A binder for this site on the TrmH family tRNA/rRNA methyltransferase from Candidatus Ornithobacterium hominis faces a mixed chemical problem: it must cover exposed hydrophobic side chains on the target's helices while accommodating the lysines and arginines around them. The starting design is a 63-residue minibinder with three helices. All structures and binding outcomes here come from computation, not experiment.

Target sequence: MIRFSQIYTKIEEMLHQLNHEEIRIKEKEFEIILVLCNIEKTQNVGMILRSAVISGVAEVYTMGESNYPTHKLKKISRNAENFLSLKKNSIESLEENFPREKFTWAALEYTDESSAIENFKALKNILLFVGNEKRGIPEEILNKTDVHLHLEMYGNISSYNVAVATSIALYQLRL

Starting binder sequence: SEEEEEIEEELEEVLEEVQKYMRSNPIKAISAVAEFLEENDDLDDDIAEAAADLHDALFRKLR

Predicted starting complex, target first:
Amino acid sequence: MIRFSQIYTKIEEMLHQLNHEEIRIKEKEFEIILVLCNIEKTQNVGMILRSAVISGVAEVYTMGESNYPTHKLKKISRNAENFLSLKKNSIESLEENFPREKFTWAALEYTDESSAIENFKALKNILLFVGNEKRGIPEEILNKTDVHLHLEMYGNISSYNVAVATSIALYQLRL
Amino acid sequence: SEEEEEIEEELEEVLEEVQKYMRSNPIKAISAVAEFLEENDDLDDDIAEAAADLHDALFRKLR
């Protein structure tokens, strides 16, 4: 009990140090729609929802068979789901609602055809697909995307979990 | 309990990494927090919320 109190105190001190800095409000130049393909861990979905709210993502969809029990999801996402609902969708509905005329279909995935997201410039709204923790984005979906984007690997990070990768991608897109 | 002590020890190690990198390499600090949350699916609600709030604060620092 006392040990947990000391840990919480340390976290509060870090939050104080981080949160006293300047807050900037930026206008969105384009919309981002996020599609989660078969993400298995509810904790990853919860973290993605928090980052999506912070980054001004307009909608978040899921594809595939995975289910995210509400109580487990809320443990991580807390109030983020009040601003962004998680809706199941199909590739057919996505094609109908997000035509290539208005949306670039982007896959966050390292492929032979991928390019660094840091060099990507959005010309339209973005439908961004992110994939399973181990298997990535299904080939069927990749074949329907317009561009494959990867993160450059820097520093001491040897690989990213899917929630971190999504957060970095959202950060890069909003630069 | 023993399980709680192991989680506390893991979290302390994560916080040391966050303290070390939170200003100089926020992505590395974020990764440490995110991996802790991914690996521990049965956390006490207060711990999960505190770790997730730290993740958000670090992510906002990127902007």

Each trial makes one mutation in the current lead, initially the starting design, and is judged against it.

## Trial 1: position 12

For this binder, Glu12 to Arg is predicted to hinder binding. In helix 1, Glu12 forms a salt bridge with target Arg3 and rests on target Ile7, whereas arginine finds no steady partner. Binder Leu15 and Met22 also lose contacts. A positive charge beside target Arg3 is a plausible cause, and the mutation is dropped.

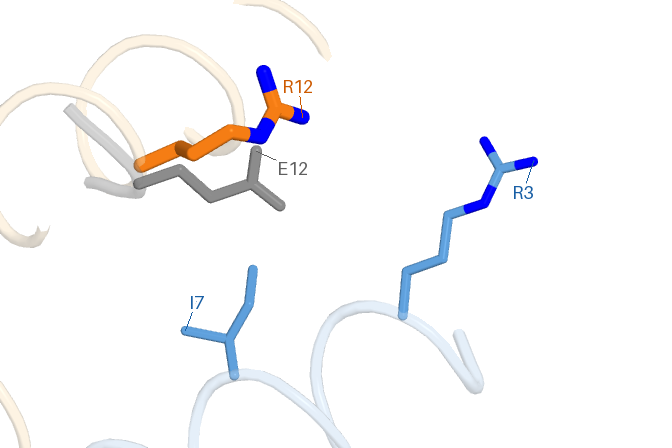
Glu12 to Arg near target Arg3 and Ile7, with the old side chain gray, the new one orange and target residues blue. These views use one predicted model apiece and draw its polar contacts as dashes; the text follows the consensus of the predictions, so the two can differ.

## Trial 2: position 61

Lys61 to Gln leaves predicted binding essentially unchanged. This helix 3 lysine lies against target Leu18 and pairs with target Glu21. Glutamine keeps only a hydrogen bond to Glu21, suggesting that the charge pair adds little. Lys61 stays.

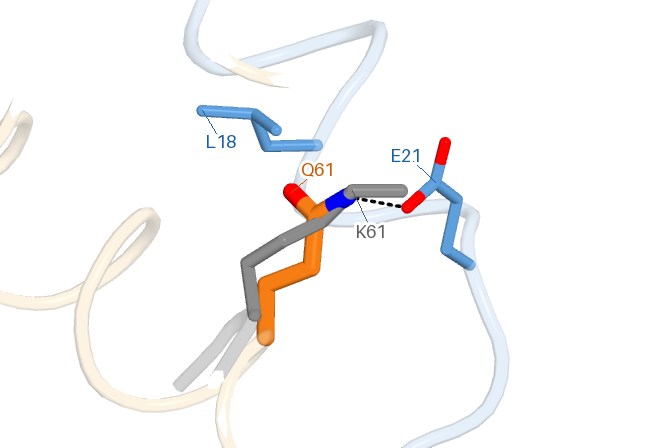
Lys61 to Gln, with target Leu18 and Glu21.

## Trial 3: position 52

With the current lead as the baseline, Ala52 to Gln sharply lowers predicted affinity. The helix 3 alanine sits against target Arg50, and the mutant has no reliably modelled binding mode. There may be too little room for a longer side chain. Ala52 is retained.

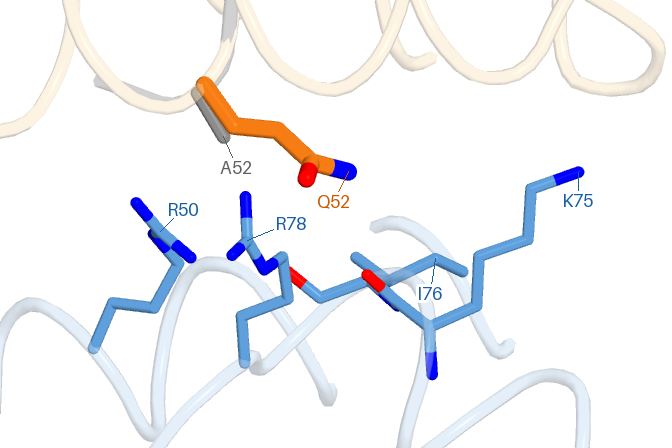
Ala52 to Gln, with target Arg50, Lys75, Ile76 and Arg78.

## Trial 4: position 52

Ala52 to Glu greatly destabilizes the modelled complex. A carboxylate could in principle pair with target Arg50, yet again no dependable placement emerges. Neutral and acidic side chains of similar length fare alike, which points to size as the obstacle. The current lead stands.

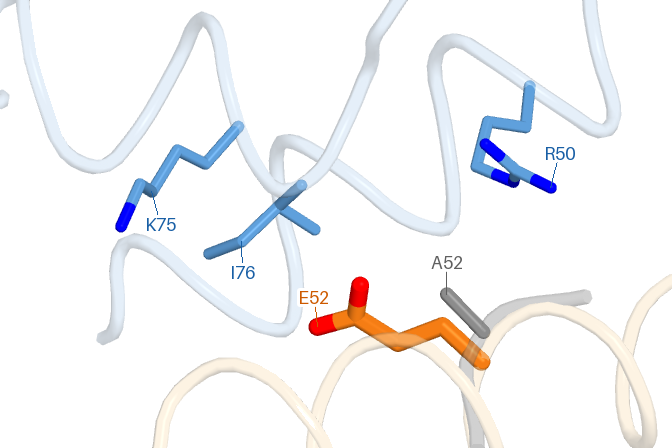
Ala52 to Glu, with target Arg50, Lys75 and Ile76.

## Trial 5: position 21

With Tyr21 to Asn, the predicted association seems to hold. Neither residue at this helix 1 position touches the target consistently, so the ring appears dispensable. The mutation is not adopted.

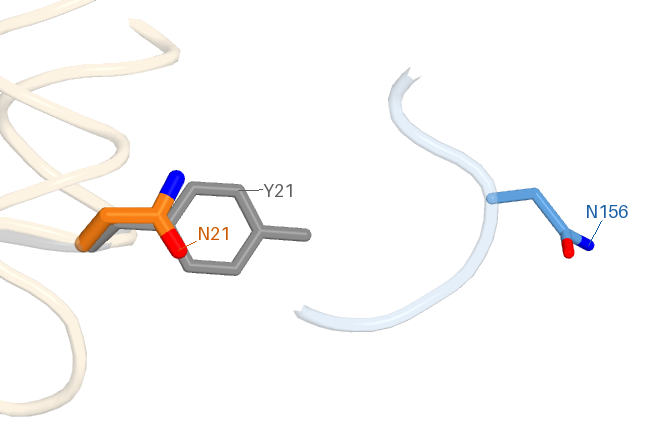
Tyr21 to Asn, with target Asn156.

## Trial 6: position 15

Leu15 to Ser is predicted to hinder binding severely. The binder's leucine, in helix 1, nestles against target Lys10, Ile11 and Met14; with serine, the complex cannot be modelled with confidence. A small hydroxyl side chain presumably leaves this largely nonpolar patch uncovered. Leucine stays.

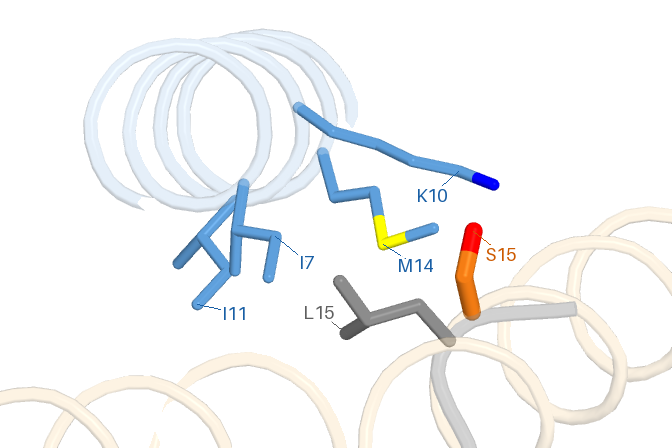
Leu15 to Ser, overlaid on the earlier design's pose, with target Ile7, Lys10, Ile11 and Met14.

## Trial 7: position 18

Val18 to Ile leaves computed binding much as it was. Both branched side chains reach from helix 1 to target Met14, and the extra carbon finds no new partner. Val18 remains.

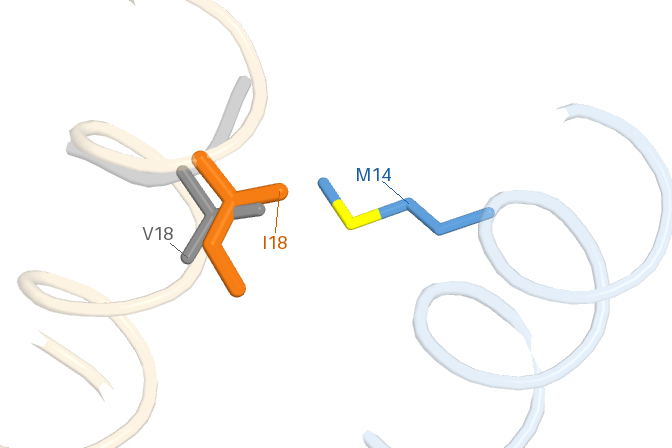
Val18 to Ile, with target Met14.

## Trial 8: position 56

Relative to the current lead, Asp56 to Glu raises predicted affinity by a large margin. Both acids, in helix 3, form a salt bridge with target Arg50 and lie against it and target Ile54. Elsewhere, binder Asp41 gains bonds to target Lys41 and Gln43, and binder Leu37 a backbone hydrogen bond to Gln43, while binder Glu8 and Glu38 each lose an interaction.

The unchanged local contacts do not explain so large a gain, though the longer side chain may let the binder settle more comfortably. This variant becomes the current lead.

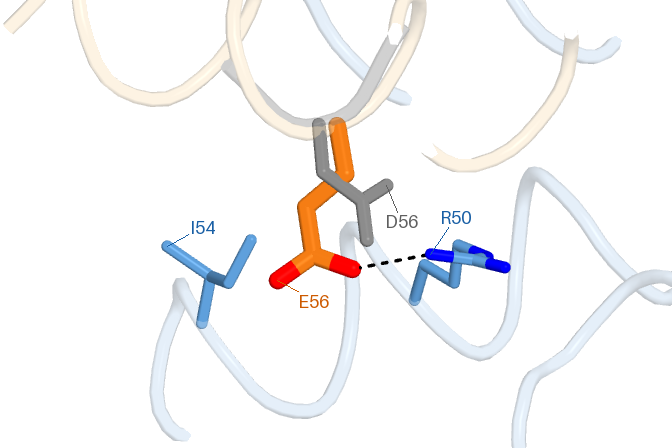
Asp56 to Glu, with target Arg50 and Ile54.

## Trial 9: position 5

Glu5 to Gln leaves the modelled complex about as stable. Neither side chain makes lasting contact with the target from this early turn of helix 1, so the charge seems unimportant. Glu5 is kept.

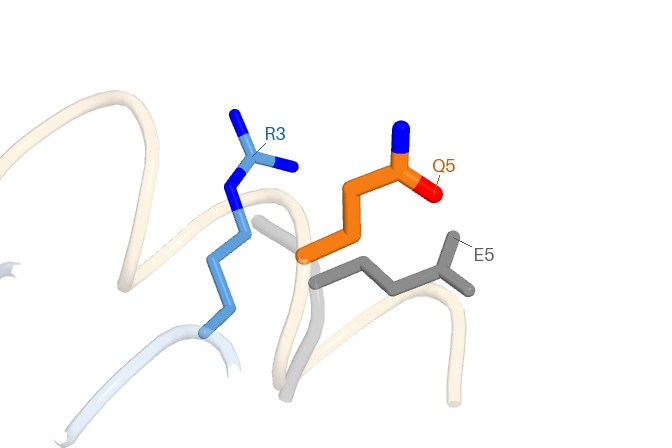
Glu5 to Gln, with target Arg3.

## Trial 10: position 57

With Ala57 to Leu, the predicted association seems to deteriorate. The helix 3 alanine touches target Leu18, and leucine extends to target Leu15 and Asn19 as well. The added contacts do not account for the decline; the bulk may disturb an already close fit. Alanine stays.

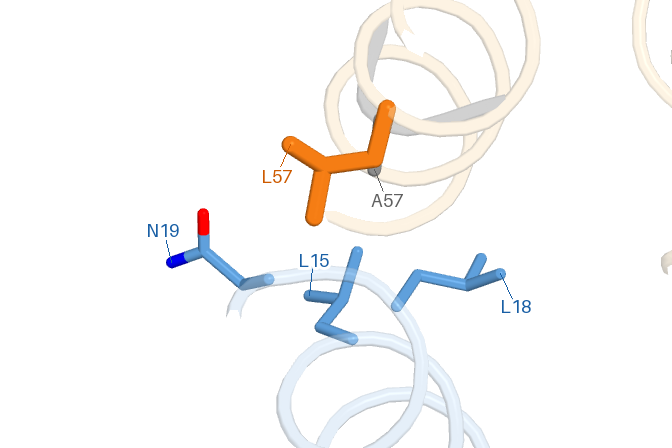
Ala57 to Leu, with target Leu15, Leu18 and Asn19.

## Trial 11: position 23

For this binder, Arg23 to Phe is predicted to be binding-neutral. At the end of helix 1, arginine only grazes target Gln17, whereas phenylalanine lies against target Gln17 and Leu18. This extra coverage seems to be worth little, and it is not carried forward.

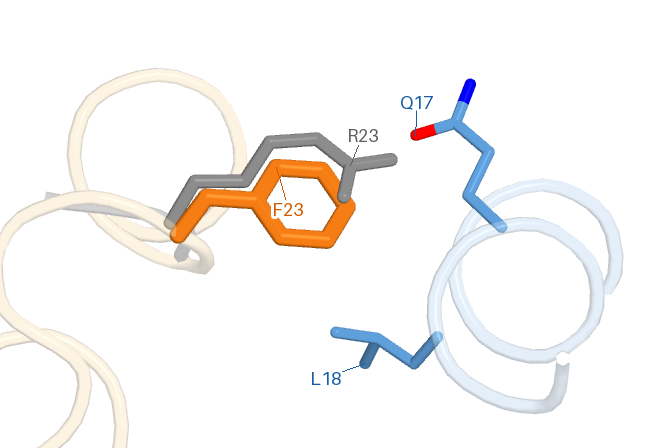
Arg23 to Phe, with target Gln17 and Leu18.

## Trial 12: position 45

Asp45 to Leu strengthens predicted binding. Near the start of helix 3, the current lead's aspartate touches only target Lys75, whereas leucine spans target His71, Lys72 and Lys75. Binder Asp46 also gains a salt bridge to Lys75.

Lysines carry long hydrocarbon stems, so leucine plausibly covers these while the neighboring acid meets the charged tip. The current lead now carries Glu56 and Leu45.

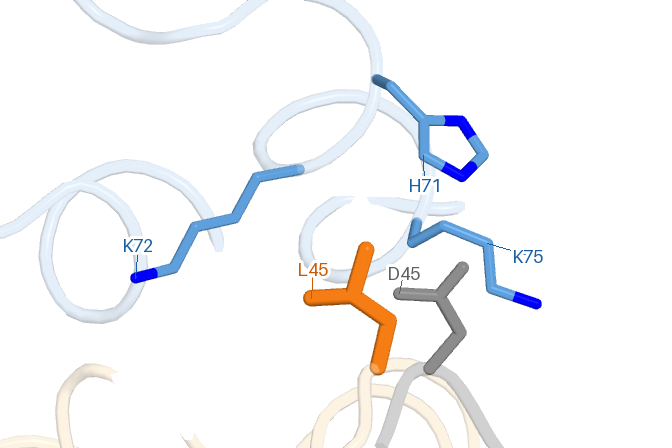
Asp45 to Leu, with target His71, Lys72 and Lys75.

## Trial 13: position 47

Measured against the current lead, Ile47 to Val keeps predicted affinity at baseline. The helix 3 isoleucine contacts target Phe4 and Tyr8, while valine reaches only Phe4. A smaller hydrophobic group apparently suffices, but Ile47 remains.

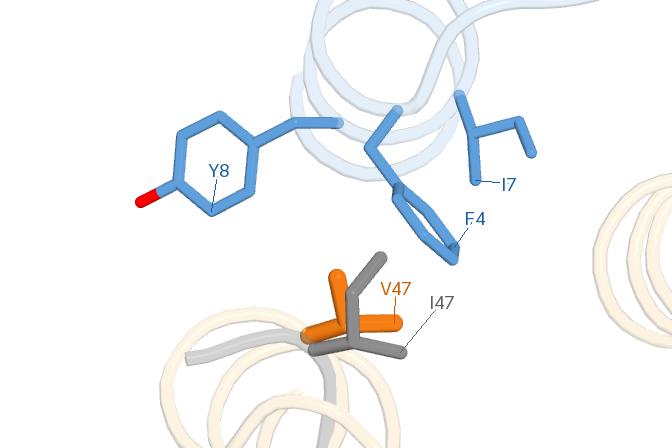
Ile47 to Val, with target Phe4, Ile7 and Tyr8.

## Trial 14: position 15

Leu15 to Asn strongly destabilizes the computed complex. Asparagine still touches target Lys10 and Met14 but loses target Ile11. Binder Leu11 picks up contacts with all three, evidently without compensating. Together with the serine result, this suggests that the position needs hydrophobic bulk, and the mutation is discarded.

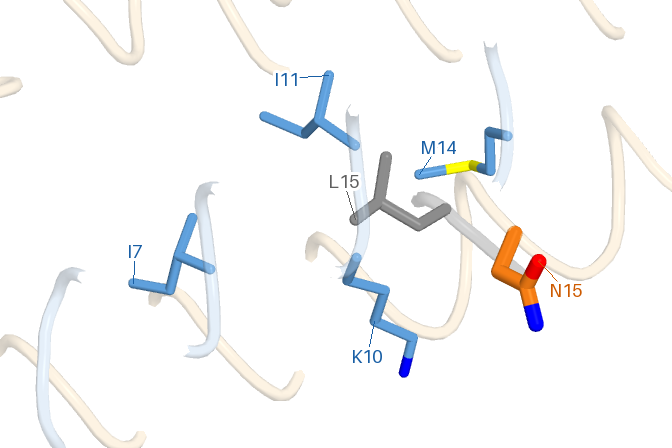
Leu15 to Asn, with target Ile7, Lys10, Ile11 and Met14.

## Trial 15: position 23

With Arg23 to Asn, the modelled association seems to hold. In the current lead, arginine donates a hydrogen bond to the backbone of target Gln17; asparagine has no steady contact. Since phenylalanine is also tolerated, this position appears permissive. Arg23 stays.

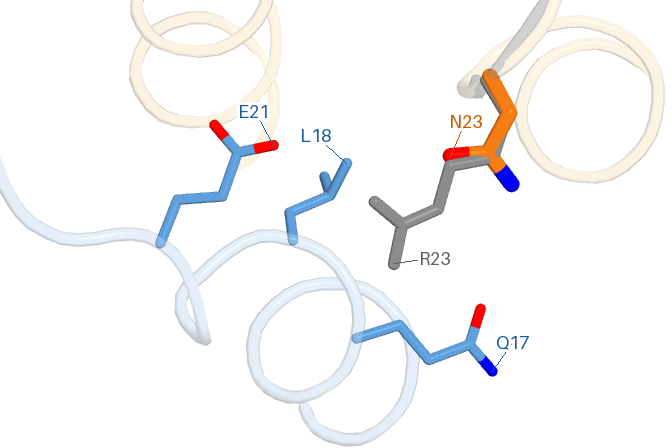
Arg23 to Asn, with target Gln17, Leu18 and Glu21.

## Trial 16: position 12

Glu12 to Trp is predicted to be binding-neutral. Tryptophan gives up the salt bridge to target Arg3 and spreads over target Gln6, Ile7 and Lys10. Broader packing may offset the lost pair. Neither negative charge nor modest size seems essential, which fits charge repulsion as arginine's difficulty in trial 1. Glu12 is retained.

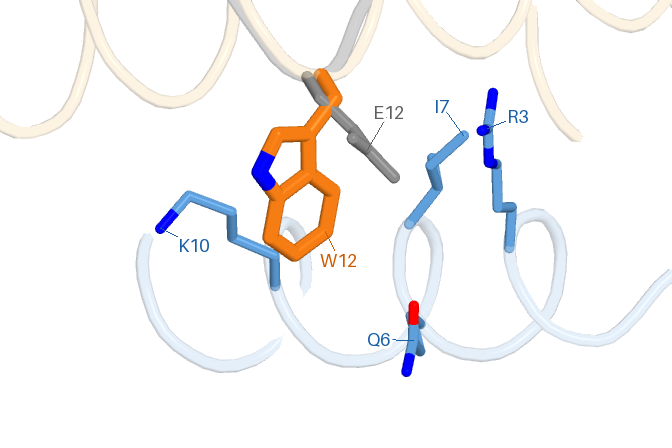
Glu12 to Trp, with target Arg3, Gln6, Ile7 and Lys10.

## Trial 17: position 55

His55 to Tyr strengthens computed binding to the target. Both rings rest on target Met47 from helix 3, but tyrosine also forms hydrogen bonds with target Ser167 and the backbone of target Ala163. Its longer reach and terminal hydroxyl probably explain the gain, which comes despite lost contacts at binder Ile30, Leu37 and Glu38. Tyr55 joins Glu56 and Leu45 in the current lead.

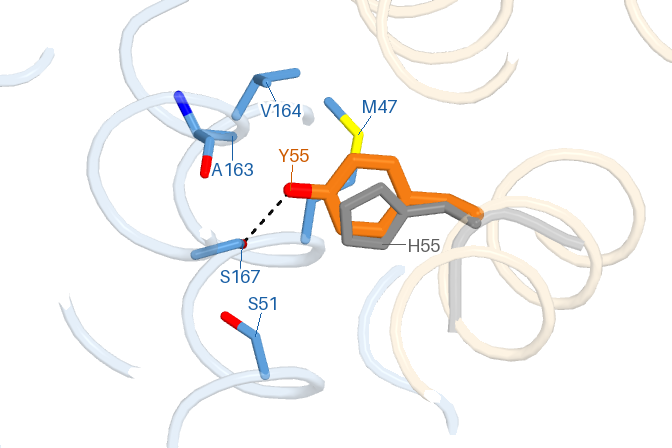
His55 to Tyr, with target Met47, Ser51, Ala163, Val164 and Ser167.

## Trial 18: position 61

With the current lead as the baseline, Lys61 to Ser leaves predicted affinity level. Lysine here leans on target Leu18, which serine scarcely reaches. As with glutamine, the loss seems to cost little. Lys61 is kept.

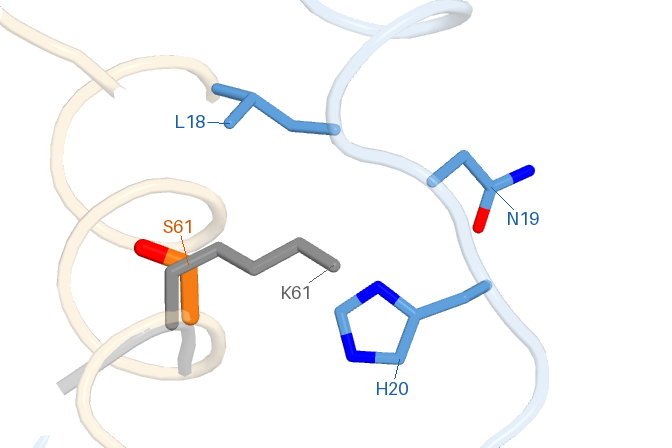
Lys61 to Ser, with target Leu18, Asn19 and His20.

## Trial 19: position 41

Asp41 to Glu leaves the modelled complex effectively unchanged. From the binder loop between helices 2 and 3, either acid pairs with target Lys41 and makes a backbone hydrogen bond with target Lys72. Glutamate loses the hydrogen bond to target Gln43, but binder Asn40 gains a backbone bond to that residue, perhaps compensating. Asp41 remains.

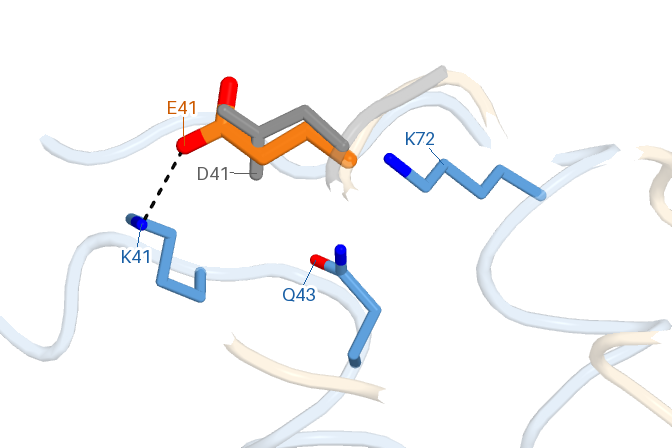
Asp41 to Glu, with target Lys41, Gln43 and Lys72.

## The resulting design

The best design overall carries Asp45 to Leu, His55 to Tyr and Asp56 to Glu, all in helix 3. Its interface is modelled with confidence, and it is predicted to bind far better than the starting design.

Final binder sequence: SEEEEEIEEELEEVLEEVQKYMRSNPIKAISAVAEFLEENDDLDLDIAEAAADLYEALFRKLR

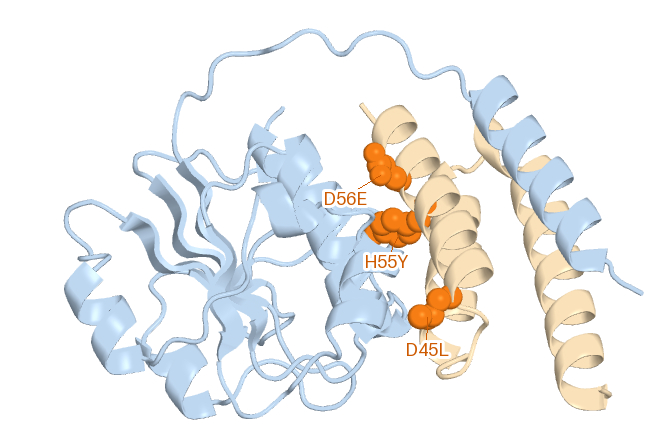
The whole final complex, with the target pale blue, the binder pale orange and side chains that differ from the start as orange spheres.

## What the target wants

The predictions favor an interface carried by binder position 15 and helix 3. They call for a hydrophobic leucine at 15 over target Ile11 and Met14, and another at 45 along target His71, Lys72 and Lys75. They prefer tyrosine at 55, bonding to target Ala163 and Ser167, and glutamate over aspartate at 56, facing target Arg50. Small alanines suit 52 and 57. Binder Ile27, Phe59 and Leu62 add hydrophobic contacts, though their importance is untested.

Binder positions 5, 21, 23 and 61 tolerate the substitutions tried, and 18, 41 and 47 accept conservative ones. The predictions argue against arginine at 12 and leucine at 57, and most strongly against small polar residues at 15 and longer side chains at 52.